# Designing a nanobody against TorD

The target is the cytoplasmic chaperone TorD from Enterobacterales, possibly just one domain of it.

Target sequence: MGKPMTTELSALKEAIALAGSQSELARRISKLTCTNVKQQQVWNWVNRSQKTPSKHVIAIESVTGVSRSKLRPDLYPS

Starting nanobody, numbered sequentially along the chain: QVQLVESGGGLVQAGDSLTLSCAASGRTSSIVRLGWFRQHPGKEREFVASILASVDVTYYADSVKGRFTISRDDVKNMVYLQMNSLKPEDTAVYYCAALVITSTARPPEFEEYWGQGTQVTVSS

Computed backbone of the complex, before any changes:
Amino acid sequence: MGKPMTTELSALKEAIALAGSQSELARRISKLTCTNVKQQQVWNWVNRSQKTPSKHVIAIESVTGVSRSKLRPDLYPS
Amino acid sequence: QVQLVESGGGLVQAGDSLTLSCAASGRTSSIVRLGWFRQHPGKEREFVASILASVDVTYYADSVKGRFTISRDDVKNMVYLQMNSLKPEDTAVYYCAALVITSTARPPEFEEYWGQGTQVTVSS
Repeated sequence: MGKPMTTELSALKEAIALAGSQSELARRISKLTCTNVKQQQVWNWVNRSQKTPSKHVIAIESVTGVSRSKLRPDLYPS
Repeated sequence: QVQLVESGGGLVQAGDSLTLSCAASGRTSSIVRLGWFRQHPGKEREFVASILASVDVTYYADSVKGRFTISRDDVKNMVYLQMNSLKPEDTAVYYCAALVITSTARPPEFEEYWGQGTQVTVSS
């Protein structure tokens, strides 16, 4: 049996799937924020931090529809 | 549709402060992000600052970080750029921009709207 995935990581992976890819999520965030988010940063969020960085939670909600309370329930309790 | 009108540009001296304003009208409830861009003579537009709608999440270009502050007034549909410690290198036409949601499908779709620009000139 594998370890259960955290709700934060599950929500981030849902956001990536809705965007279509890590590269597409990075492009959508970059368009919204006017910054240069790269695919490698998204890969690091998934594989190293295993959660959405706090500064991009609202941006990811805006460009994917995955709620801030699912992405970071510690920062945005429902 | 969204219309954007910038104001507050002018001629100032190096070290001065200036506040730019941008008034948004039309389908303003569909705006998801407001921002400021600038275009130096002979160059492409470059990002200056942005702010998300409904929350105070801001982003800045490195060249203006610590000197410029973006803010908004949701009641008046205004976005502001406070520019402190101005340098001759800040001389440019400053444009207000709005990113507008055009479809609420998952994932959403967006379109960008631009103002006509306001000139800022900083003399040494």

All structures and outcomes here come from computer prediction, and none has been checked by experiment.

1. We begin with L99P+E112D, which is expected to be a much weaker binder than its parent, the starting nanobody. In the parent's CDR3, L99 rests against target K31 and L32, and E112 forms a salt bridge with K31. Proline constrains the backbone and aspartate shortens the acid's reach. Either could hurt, but the new complex cannot be modelled reliably, so the cause stays open.

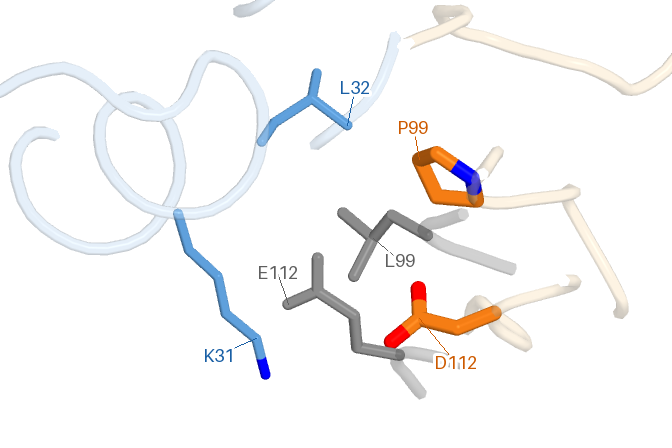
L99P+E112D beside target K31 and L32, with old side chains in gray, new ones in orange and target residues in blue. Throughout, dashed lines are the polar contacts of just the one model drawn; only those that persist from model to model count as bonds in the text.

2. With S50L, in CDR2, we expect a stronger binder. Serine hydrogen-bonds to the backbone of target T33, whereas leucine lies against both T33 and C34. Binder V57 also reaches target I58, while a few CDR1 and CDR3 contacts go. Nonpolar coverage seems worth more here than the hydrogen bond. This design becomes the parent.

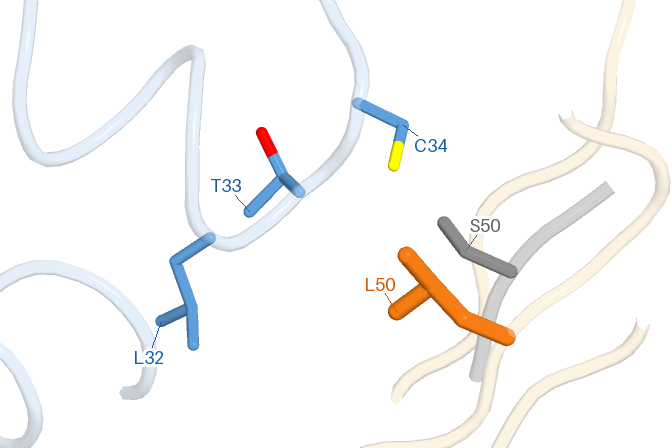
S50L with target L32, T33 and C34.

3. Y59H+P107W is expected to bind much more weakly. In CDR2, Y59 touches target T33, T35 and H56, and hydrogen-bonds to H56 and the K55 backbone. The shorter histidine keeps only T33. In CDR3, tryptophan just grazes target R28, where proline sat snugly. The nanobody also shifts, and its R106 loses a salt bridge to target E14. Either swap could be responsible.

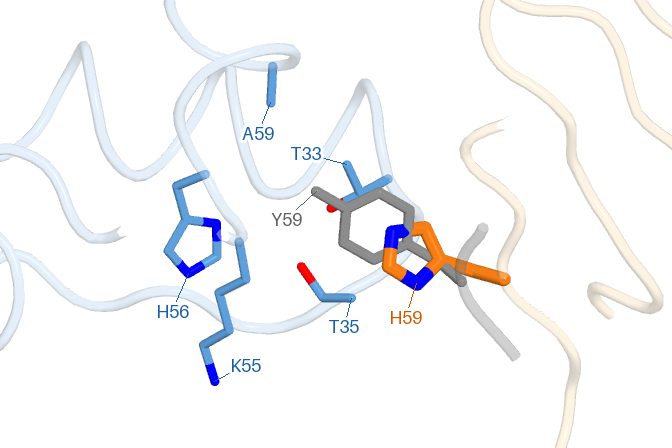
Y59H with target T33, T35, K55, H56 and A59.

4. R33T, in CDR1, is also predicted to give a much weaker binder. Arginine donates hydrogen bonds to the backbone of target K31 and L32. Threonine still touches L32 but makes neither bond, probably because it is too short, and binder L52, V57 and R106 lose contacts as well. We keep the parent.

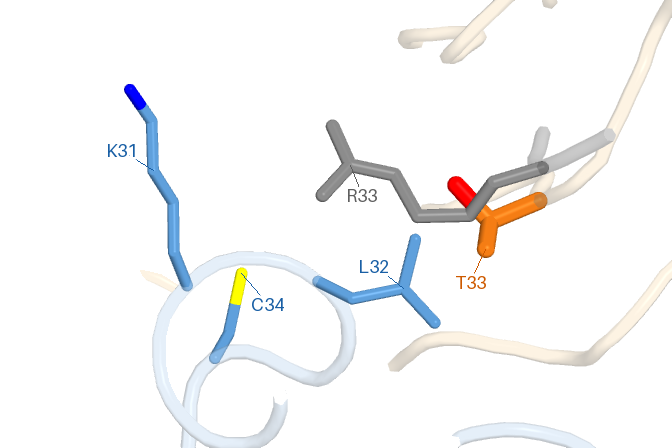
R33T with target K31, L32 and C34.

5. Next is I31L+L52F, which is expected to be a stronger binder. Binder position 31, in CDR1, has no lasting contact before or after. In CDR2, F52 keeps leucine's contacts with target L32 and I58 and adds A59, though binder R33 loses its bond to target K31. A broader ring on this hydrophobic patch is the likelier explanation, but the swaps are not tested apart. Both are carried forward.

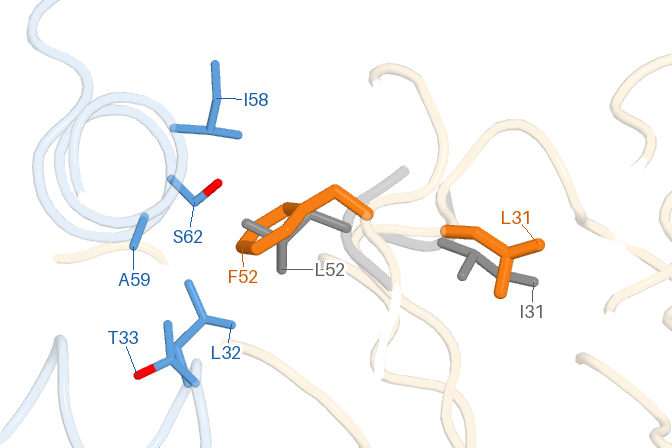
I31L+L52F with target L32, T33, I58, A59 and S62.

6. For V57W+R106T, the prediction is a much weaker binder. In the parent, V57 in CDR2 leans on target I58, and R106 in CDR3 on target L18. Tryptophan may be too bulky or threonine too short. With no dependable placement for the new design, we cannot tell.

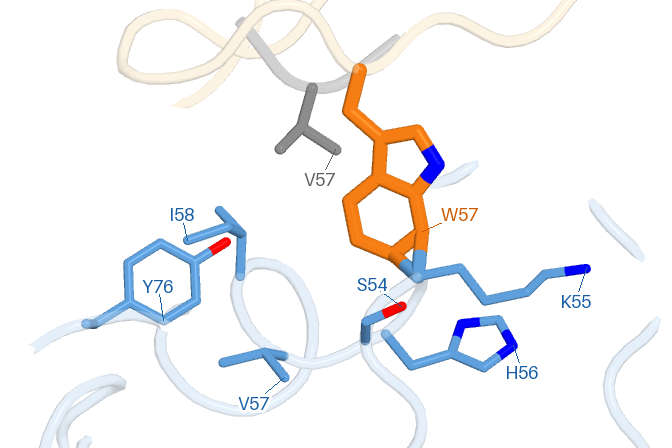
V57W with target S54, K55, H56, V57, I58 and Y76.

7. R33K+S54G leaves predicted binding about the same. Lysine preserves arginine's hydrogen bond to the backbone of target L32, and glycine gives up only a faint CDR2 contact with target R68. Set beside the threonine result, this suggests that binder position 33 needs a long, positively charged donor. The parent stays.

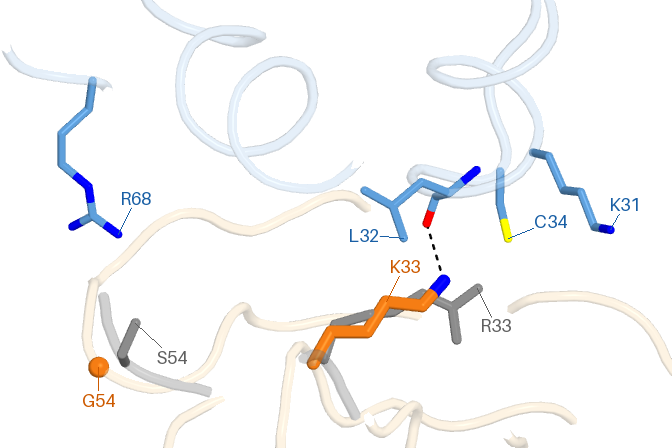
R33K+S54G with target K31, L32, C34 and R68.

8. V32I, in CDR1, is expected to bind about as well as the parent. Valine and isoleucine both only brush target L32 and S62, so the extra carbon finds no new partner. The swap is not kept.

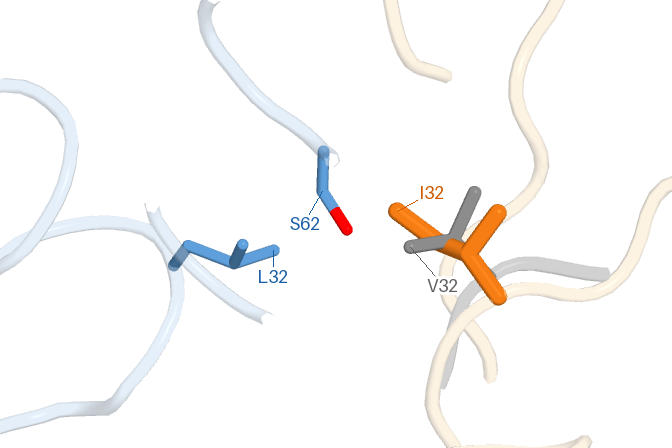
V32I with target L32 and S62.

9. From Y59D+P108L we expect a much weaker binder. Aspartate loses tyrosine's whole network with target T33, T35, K55 and H56. In CDR3, L108 retains proline's contact with target V63 and adds a backbone hydrogen bond to target R28. Those changes point to the missing tyrosine, although the pairing leaves room for doubt.

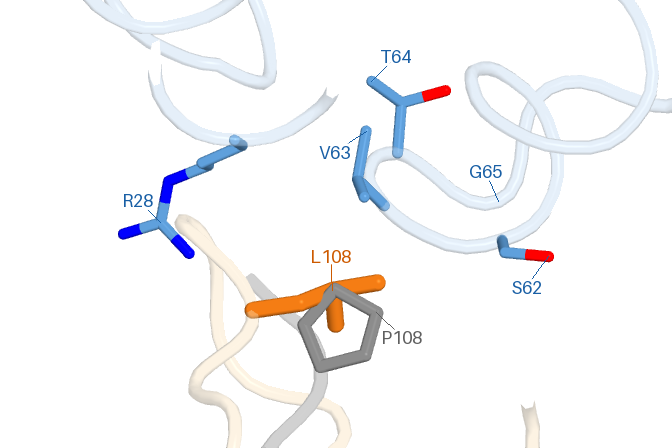
P108L with target R28, S62, V63, T64 and G65.

10. V100T+P108A, both in CDR3, is expected to be a stronger binder. Neither residue at binder position 100 holds a contact. A108 still touches target V63, and its backbone now hydrogen-bonds to R28 and to the V63 backbone. Binder L99, R106 and P107 pick up target L32, T64 and A19, respectively. Alanine is small and, unlike proline, has a backbone NH, which may help the loop settle, though V100T could contribute too. This is the new parent.

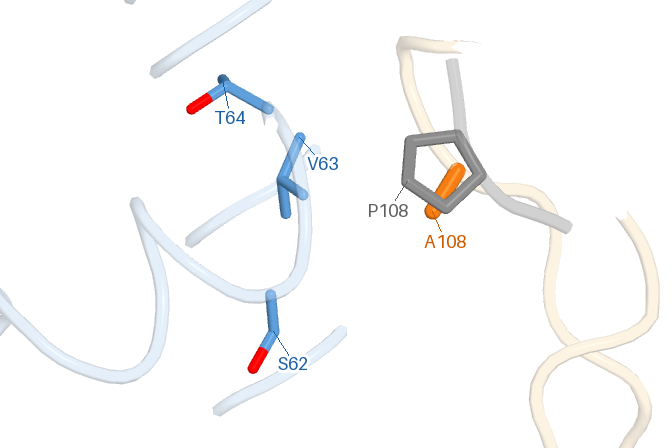
P108A with target S62, V63 and T64.

11. R106L makes no real difference to predicted binding. Leucine lies against target T64 and G65, just as arginine does. At this stage the CDR3 position appears to offer surface contact with little need for charge. We keep arginine.

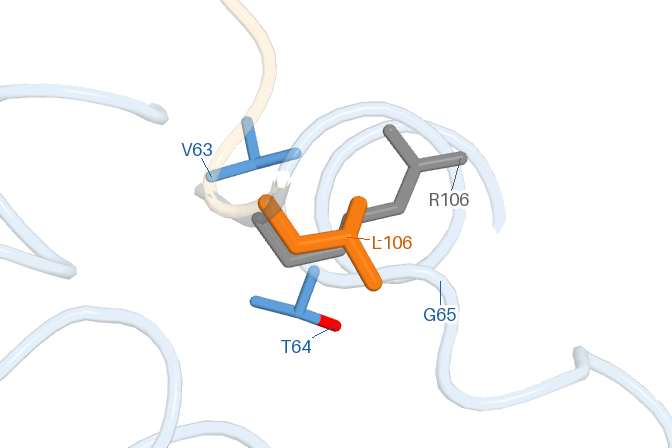
R106L with target V63, T64 and G65.

12. L50S+V57I is expected to be a much weaker binder. Serine only skims target T33 and C34, which leucine covers, and binder Y59 loses its hold on target H56. Isoleucine meets target I58 as valine does. Undoing the earlier leucine swap is the likelier cause, perhaps because L50 also helps to position its CDR2 neighbors.

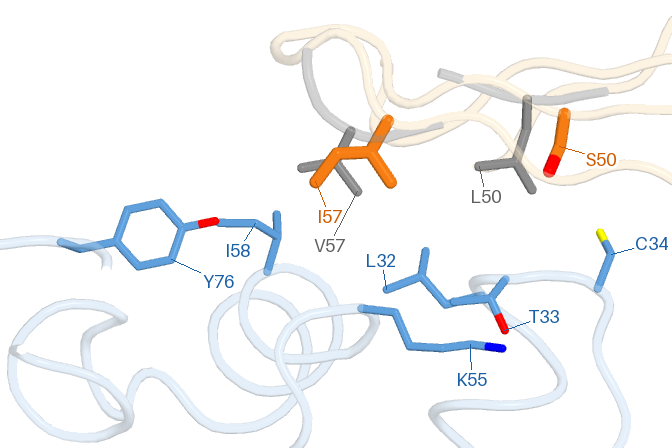
L50S+V57I with target L32, T33, C34, K55, I58 and Y76.

13. On its own, Y59E gives a design expected to bind much more weakly. Glutamate makes only glancing contact with target T33 and T35, and the bonds to K55 and H56 disappear. A regained salt bridge from binder E112 to target K31 does not compensate. This swap isolates the tyrosine, whose broad ring and distant hydroxyl a flexible acid apparently cannot replace.

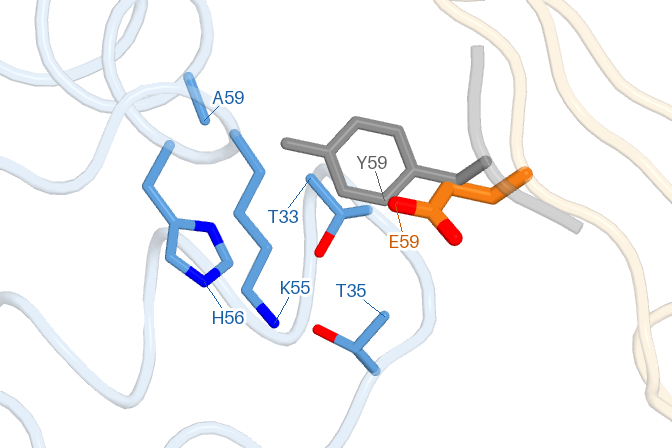
Y59E with target T33, T35, K55, H56 and A59.

14. With V32I+I101P, predicted binding is essentially unchanged. Binder position 32 again stays at the fringe of target L32 and S62, and position 101, in CDR3, has no persistent partner as either residue. Proline seems tolerated there, but the parent stands.

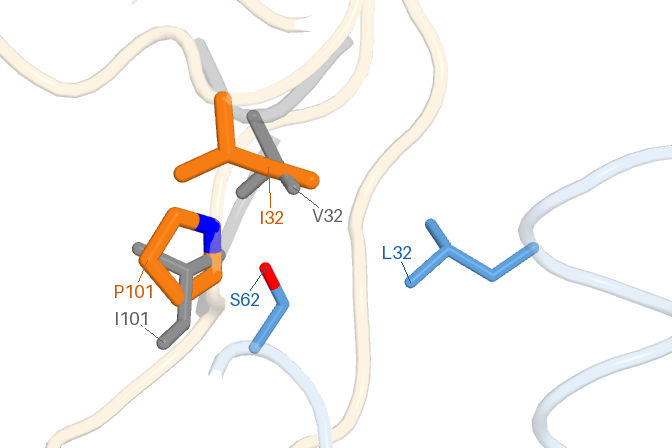
V32I+I101P with target L32 and S62.

15. L50V is expected to be a weaker binder. Valine keeps leucine's contact with target T33 but loses C34. Both side chains are hydrophobic, so the difference probably lies in leucine's longer reach. The swap is dropped.

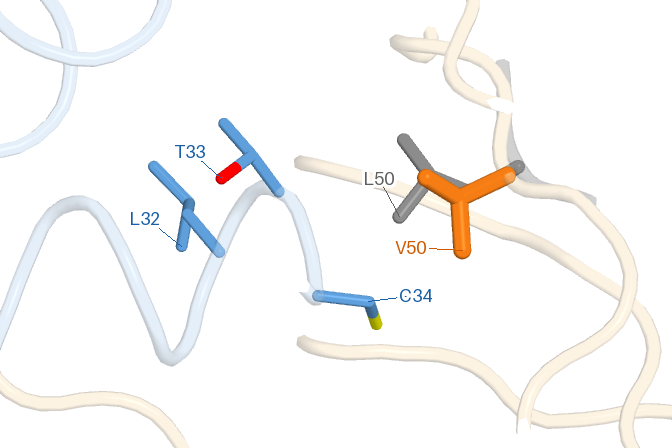
L50V with target L32, T33 and C34.

16. The prediction for R33E+R106S is a much weaker binder. In the parent, R33 bonds to the backbone of target L32, and R106 rests on target T64 and G65. No trustworthy complex emerges for the new design. Glutamate cannot normally donate that bond, which fits the earlier swaps at binder position 33, but the small serine may share the blame.

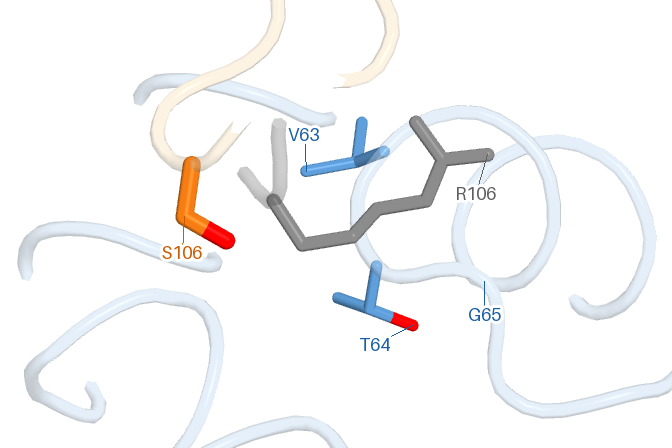
R106S laid onto the parent's pose, with target V63, T64 and G65.

17. L50N+F110M is likewise expected to bind much more weakly. Asparagine trades leucine's contact with target T33 and C34 for a hydrogen bond to the T33 backbone, much like the original serine. In CDR3, methionine leaves phenylalanine's partner, target L32, for R28, K31 and V63, and binder A108 loses its backbone bond to V63. Both loops change, so we cannot single out either swap.

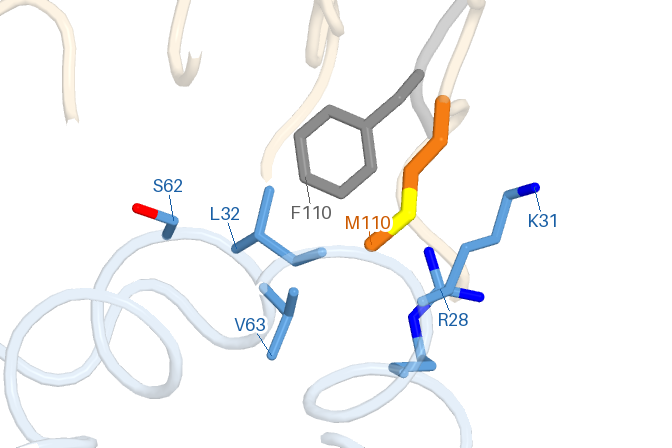
F110M with target R28, K31, L32, S62 and V63.

18. Y59S+P107Y is expected to be a much weaker binder. Serine keeps none of tyrosine's contacts with target T33, T35, K55 and H56, so a hydroxyl on a short side chain seems insufficient. Y107 loses proline's contacts with target A19 and R28. Either loss could matter, and the parent is retained.

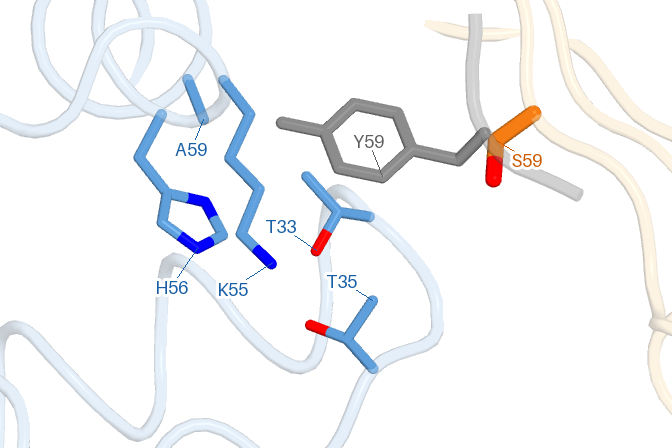
Y59S with target T33, T35, K55, H56 and A59.

The best overall is design 10, which carries I31L+S50L+L52F+V100T+P108A. Its interface is modelled with confidence, and it is expected to be a much stronger binder than the starting nanobody.

Final sequence: QVQLVESGGGLVQAGDSLTLSCAASGRTSSLVRLGWFRQHPGKEREFVALIFASVDVTYYADSVKGRFTISRDDVKNMVYLQMNSLKPEDTAVYYCAALTITSTARPAEFEEYWGQGTQVTVSS

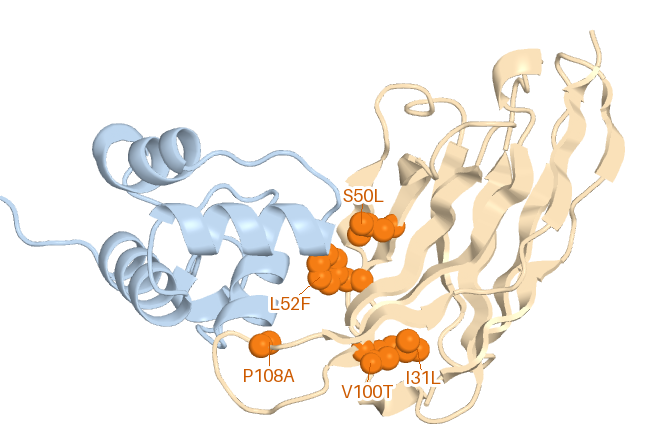
The final complex, with the target in pale blue, the binder in pale orange and side chains that differ from the start as orange spheres.

So what does this target want? The predictions favor a hydrophobic face over target L32, T33, C34, I58 and A59. Leucine at binder position 50 has the reach to cover T33 and C34, and framework residues F37 and F47, never swapped here, also meet C34. Binder F52, which arrived in a pair, spans target L32 to A59, while binder V55 and V57 meet I58.

Around that face, the predictions favor tyrosine at binder position 59, reaching target K55 and H56, and arginine or probably lysine at 33, bonding to the target L32 backbone. In CDR3, the favored arrangement has L99 and F110 against target L32, P107 against target A19 and R28, and a small alanine at 108 with its backbone bonded to target V63, though these positions are only tested in pairs. Binder positions 32, 54 and 101 tolerate the swaps tried, and 106 accepts leucine.

The predictions argue against short or polar side chains at binder position 50, replacing Y59, and short or acidic residues at 33. With less certainty, because the evidence comes from paired swaps, they also discourage large aromatics at 57 or 107 and proline at 99.